Mutations in a nanobody designed against a BrnT family toxin

The target is a BrnT family toxin from Rhodobacterales, or possibly one domain of it.

Target sequence: MRFSWDEAKREAVLAKHGIDFVDILPMFAGRLLVIPSHRDEPRWLAIGMVDGLEYAVVFTRRGDELRLISARRAKRNERRHYHAHEP

Starting nanobody: EVQLVESGGGLVQAGGSLRLSCAASGSYRLFPLMRWYRQAPGKQRELVASIFGSNIIFYVDSVKGRFTISRDNAENTLYLQMNSLKPEDTAVYYCWDKASPREPPDYWGQGTQVTVSS

Predicted complex (target, then binder):
């Protein structure tokens, strides 16, 4: 699975949230909770874990790549929802 | 105490290929998250490619379609296959291993020089 992003957006997210897109890619190797993120655009919200911490990532698809749009720490209700659906 | 050692660098003509390798000293097992960085003279070190496990992969736009990152867990080795090399790929290439999930230190290799002549 390959990833891409806008470099200016990566820098903005890093400055705002302290999260680098390249550092959270491992969450896609584990269990994800994926829900629609936008009413009018094909955007998705993925909830997953990296190093024991939950993250929320907005992405879209570009062919065989996942294009990351934004990232932040998961909110309390998102963390609960994520853990309630463990297999 | 852990040393990462890059090899496979050298001088190559534009359009040529090189394969870089990165291995760890002793019994250290390479971490699932690894990367290649490069640093050209007078520039800051930049990310080239990242891999987690064997299949979660990112490339910077300037190398997409030309470079392939991979790893071999049985050989405990990280690779970078570099094809269609250009003069702008000239740099010292470093491998990087995340030693701890959340905190430094990370492990860096000593670097291997790649020089692409026109």

Residues are numbered sequentially along each chain, not by an antibody scheme. All structures and binding outcomes here are computed predictions, and none is an experimental measurement.

The site comprises the target's N-terminal strand, the adjoining W5 and a helical surface running from V22 to A29, with E65 and D51 also within reach. In the starting model, the binder's CDR2 lies along the strand and against the helical surface, CDR1 and the framework meet V22, D23 and E65, and CDR3 touches D51. Each step mutates the template, meaning the best design so far, and is judged against it.

1. Y59E is predicted to improve affinity for the target. The CDR2 tyrosine only grazes target R2, whereas glutamate forms a salt bridge with it, and binder K64 gains a hydrogen bond to the backbone of target F3. An acid plausibly suits this arginine better than a ring does. The variant becomes the template.

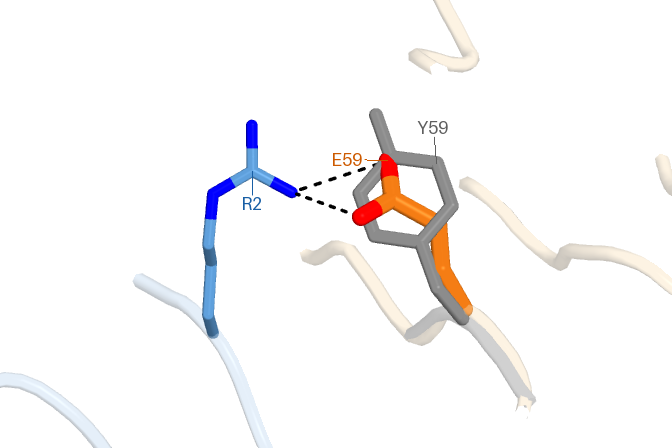
Y59E beside target R2, with the old side chain in gray, the new one in orange and target residues in blue. Throughout, dashed lines are the polar contacts of just the one model drawn; the text follows the consensus of the predictions, so the two can differ.

2. The result of R35L+I57L is far poorer predicted binding. In the template, R35 of CDR1 rests on target V22 and pairs with D23, while I57 of CDR2 hydrogen-bonds backbone to backbone with M1 and F3 and touches R2. The variant cannot be placed reliably. Either the lost charge or the altered branching on the strand could be responsible, and both mutations are discarded.

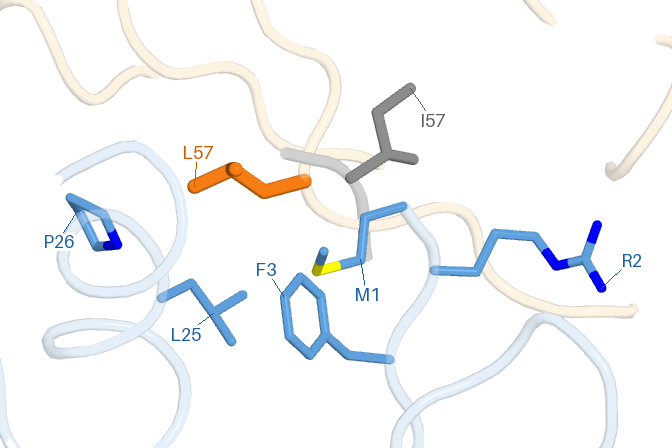
I57L with target M1, R2, F3, L25 and P26.

3. The F58V variant is predicted to bind the target less well. The CDR2 phenylalanine lies against target W5, and with valine the binder's position becomes uncertain. A short, branched, nonpolar side chain may fail to reach W5 while offering nothing in exchange. The template is unchanged.

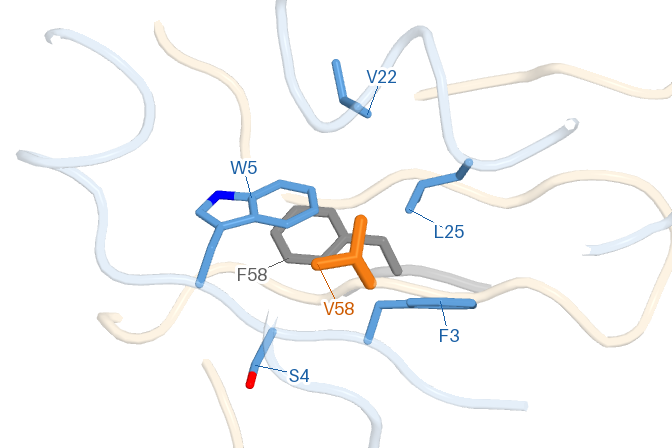
F58V with target F3, S4, W5, V22 and L25.

4. With F52G+F58Y applied, binding is expected to be reduced. Glycine gives up the contact that F52 of CDR2 makes with target P26 and A29. Y58 stays against W5 and adds a hydrogen bond to it, but binder K64 loses its bond to the F3 backbone. Uncovering the nonpolar helical surface is a plausible cost, although the mutations are not separated. Neither is kept.

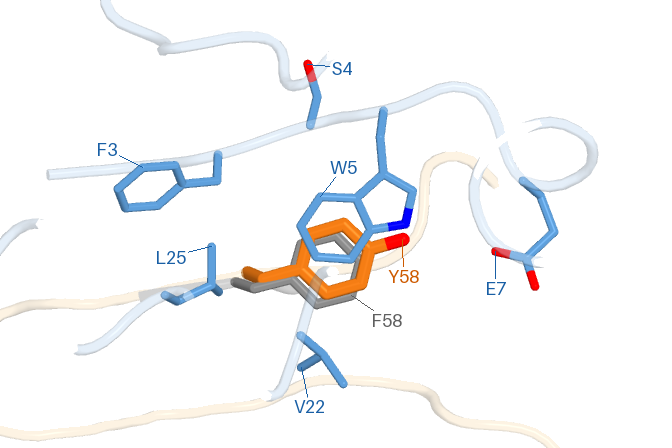
F58Y with target F3, S4, W5, E7, V22 and L25.

5. R35L+R102K weakens predicted affinity. L35 still touches target V22 but cannot pair with D23, and K102 in CDR3 loses the arginine's hydrogen bond to the D51 backbone. The K64 bond to F3 also disappears. Framework residues L47, V60 and D61 gain contacts with target R10, E7 and R67, respectively, which apparently do not compensate. The template stands.

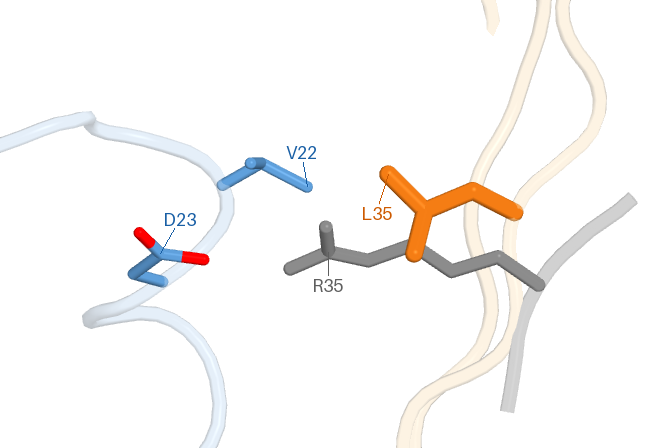
R35L with target V22 and D23.

6. F58Y+P101I gives far poorer predicted binding. The template's F58 lies against target W5 and its P101 against D51, but the variant has no dependable placement. Since Y58 is compatible with a defined complex in step 4, a change in CDR3 shape on losing proline is one possible cause, though it is not isolated. The pair is dropped.

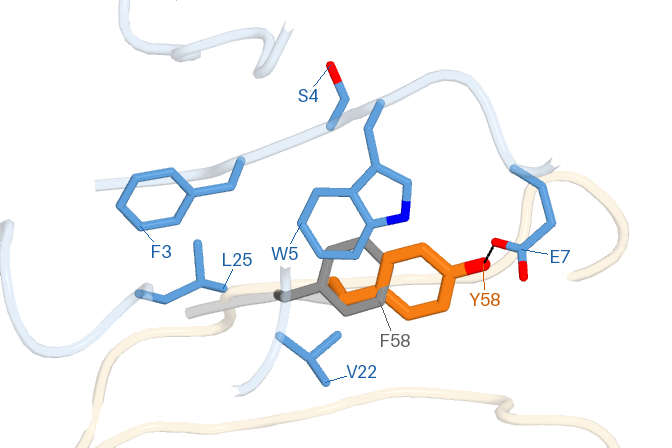
F58Y amid target F3, S4, W5, E7, V22 and L25.

7. The S50K+I56F variant is predicted to bind far worse. In the template's CDR2, S50 just reaches target V22, and I56 sits among the nonpolar M1, F3, L25, F28 and A29. No reliable complex emerges. A long, charged side chain beside V22 or a rigid ring in the isoleucine's space could each obstruct the fit, and neither is retained.

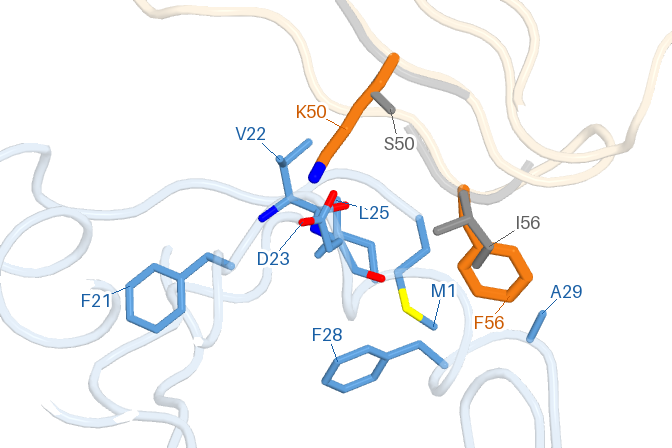
S50K+I56F laid onto the earlier design's pose, with target M1, F21, V22, D23, L25, F28 and A29.

8. With E59D+R102W applied, predicted binding is greatly reduced. The mutations replace the binder's salt bridge partner for target R2 and its hydrogen bond donor to the D51 backbone, and the model no longer settles on an arrangement. Aspartate keeps the charge but may be too short, while tryptophan may be too bulky. The template keeps E59 and R102.

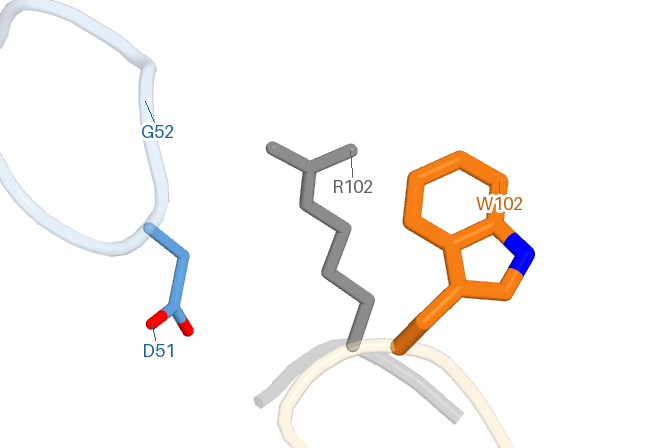
R102W laid onto the earlier design's pose, with target D51 and G52.

9. I56G is predicted to weaken affinity sharply. Glycine removes the side chain that fills the hydrophobic patch of target M1, F3, L25, F28 and A29, and the binder loses its defined position. This single mutation suggests that I56 is an anchor, although added backbone flexibility may also contribute. Isoleucine stays.

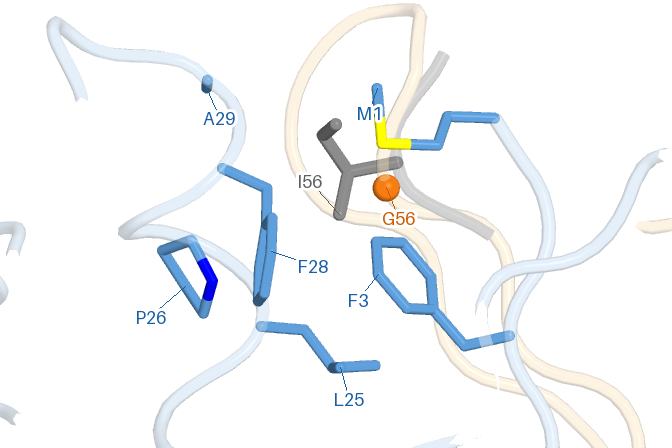
I56G laid onto the earlier design's pose, with target M1, F3, L25, P26, F28 and A29.

10. The outcome of S50W+I57W is far poorer predicted binding. Large rings replace the small serine near target V22 and the isoleucine that pairs with the M1 and F3 backbone, leaving no trustworthy placement. Crowding at either position could keep CDR2 from lying along the strand. Both mutations are rejected.

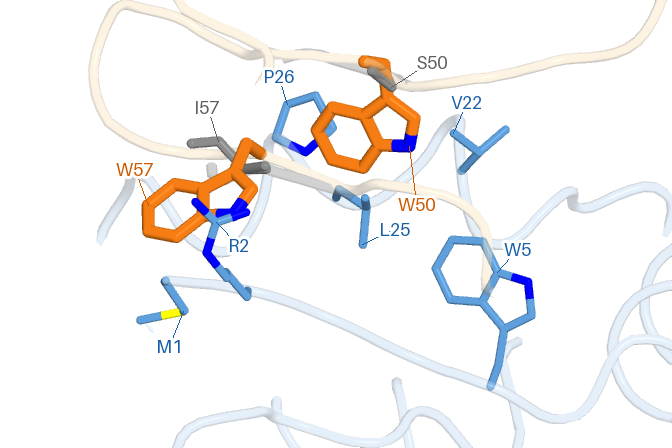
S50W+I57W laid onto the earlier design's pose, with target M1, R2, W5, V22, L25 and P26.

11. The N55Y variant is expected to bind far worse, and its position on the target is unresolved. N55 of CDR2 hydrogen-bonds to target M1 through the backbone, which tyrosine could do in principle, so the contacts do not explain the loss. Asparagine may favor a turn geometry that tyrosine adopts less readily. N55 is retained.

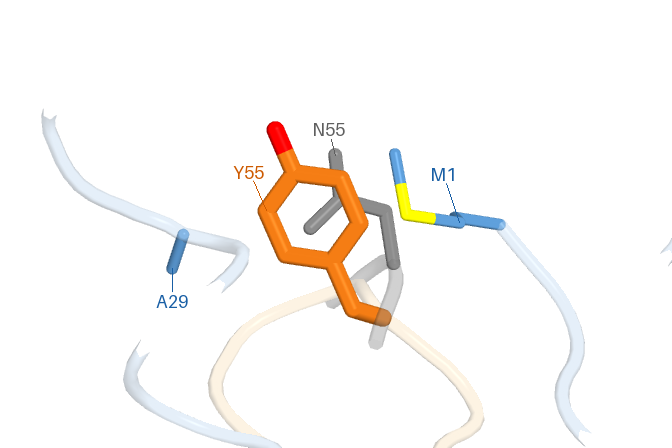
N55Y laid onto the earlier design's pose, with target M1 and A29.

12. With F58H applied, predicted binding is enhanced. Histidine preserves the contact with target W5 and adds a hydrogen bond to the F3 backbone, while binder K64 loses its own bond there. The position seems to reward a side chain that both meets W5 and satisfies the strand's polar edge, which neither phenylalanine nor valine can do. This variant is the new template.

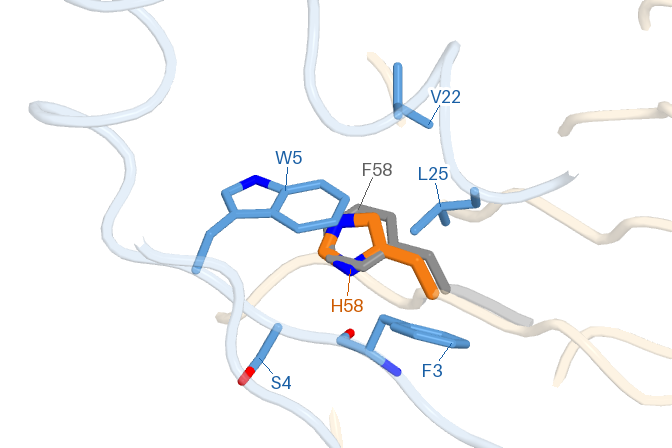
F58H with target F3, S4, W5, V22 and L25.

13. I56F+P101Y greatly weakens predicted affinity. The template's I56 nestles against target F3, L25, F28 and A29, whereas P101 only brushes D51, and the variant cannot be positioned with confidence. This repeats the outcome of I56F in step 7 and suggests a poor fit for the ring, but a second mutation is present both times. Neither is carried forward.

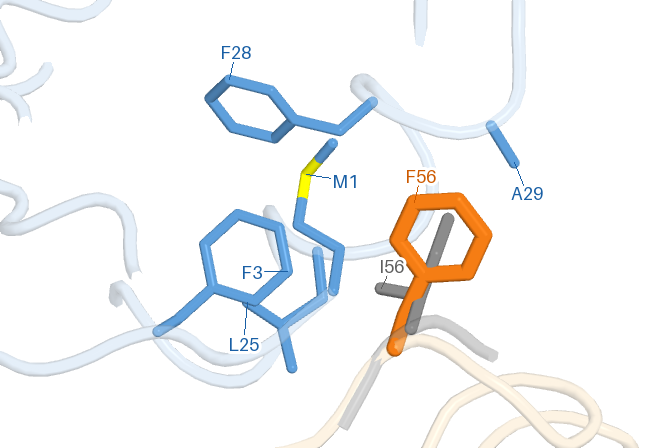
I56F with target M1, F3, L25, F28 and A29.

14. The result of L33G+P101R is improved predicted binding. Position 33 in CDR1 has no persistent target contact before or after, and R101 loses the proline's slight touch on target D51. The contacts therefore do not explain the gain, which may come from loop shape or overall charge. It does show that proline is dispensable at 101, at least alongside G33. Both mutations enter the template.

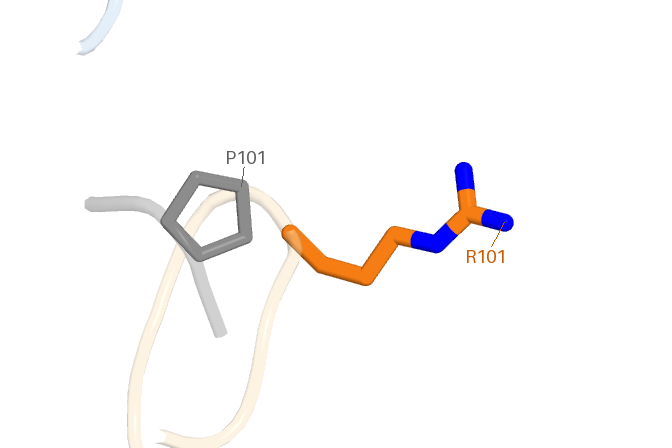
P101R, with the old binder laid onto the new pose and no target residue close enough to be drawn.

15. The H58N+R102K variant is predicted to bind better. Asparagine keeps both the hydrogen bond to the target's F3 backbone and the contact with W5, so position 58 needs no ring. Neither residue at 102 engages the target steadily, while binder D61 gains a salt bridge with target R67. Credit cannot be divided, and both mutations are adopted. The presence of K102 here tentatively points to R35L as the liability in step 5.

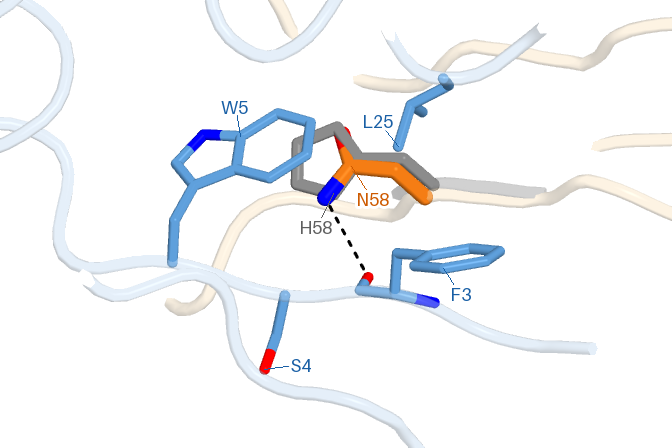
H58N with target F3, S4, W5 and L25.

16. With I57V+E59Y applied, binding is expected to be greatly reduced. V57 retains the backbone bonds to target M1 and F3 and the contact with R2, but Y59 trades the R2 salt bridge for glancing contact with R2 and F3. Because this reverses step 1, the lost charge pair is the likelier cause, although valine may contribute. The template is unchanged.

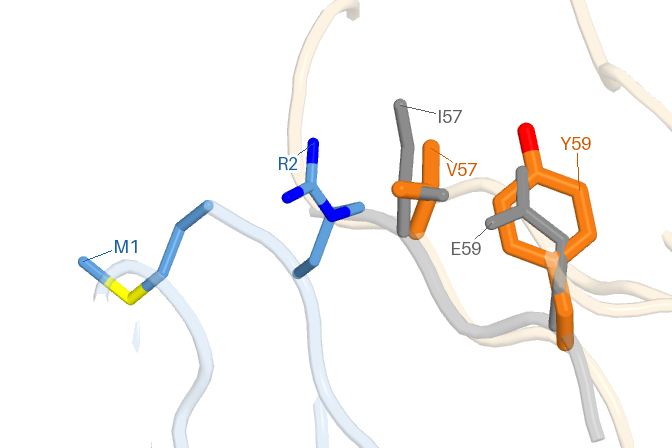
I57V+E59Y with target M1 and R2.

17. F52Y leaves predicted affinity about the same. Tyrosine covers target P26 and A29 as phenylalanine does, and its hydroxyl adds no evident interaction. The ring appears to be what this surface uses, and the template keeps F52.

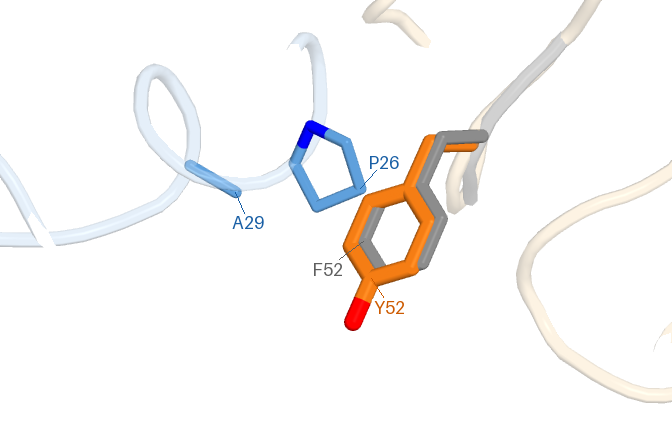
F52Y with target P26 and A29.

The best design overall is that of step 15, which differs from the start by L33G+F58N+Y59E+P101R+R102K. It is predicted to bind far better than the starting nanobody, with a confidently modelled interface.

Final nanobody: EVQLVESGGGLVQAGGSLRLSCAASGSYRLFPGMRWYRQAPGKQRELVASIFGSNIINEVDSVKGRFTISRDNAENTLYLQMNSLKPEDTAVYYCWDKASRKEPPDYWGQGTQVTVSS

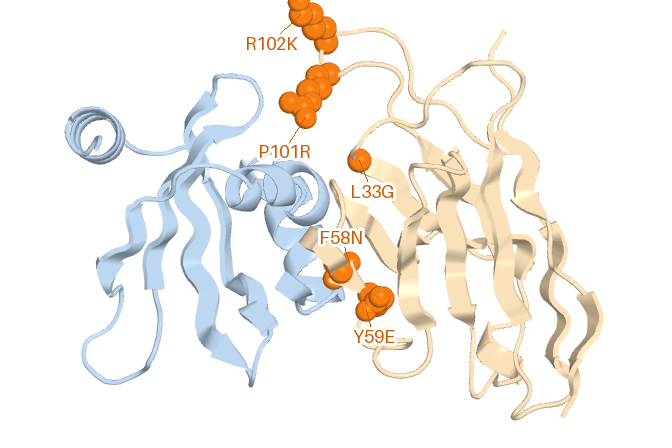
The whole final complex, with the target in pale blue, the binder in pale orange and side chains that differ from the start as orange spheres.

The predictions favor a binder whose CDR2 pairs with the target's N-terminal strand through the backbones of N55 and I57. Along that strand, they favor glutamate at 59 opposite target R2, and asparagine or histidine at 58 to bond with the F3 backbone while touching W5. On the helical surface, they favor isoleucine at 56 against target F3, L25, F28 and A29, phenylalanine or tyrosine at 52 over P26 and A29, and probably arginine at 35 for D23. The framework completes the modelled interface, with L47 on target R10 and V22, V60 on E7, D61 paired with R67, and K64 paired with E65, though close to the like charge of R67. CDR3 makes no steady contact in the final model.

The clearest changes to avoid, each predicted to weaken binding on its own, are glycine at 56, tyrosine at 55 and valine at 58, along with a return to tyrosine at 59. Large residues at 50, phenylalanine at 56, replacements at 57, leucine at 35, glycine at 52 and aspartate at 59 also appear unfavorable, but that evidence comes only from paired mutations.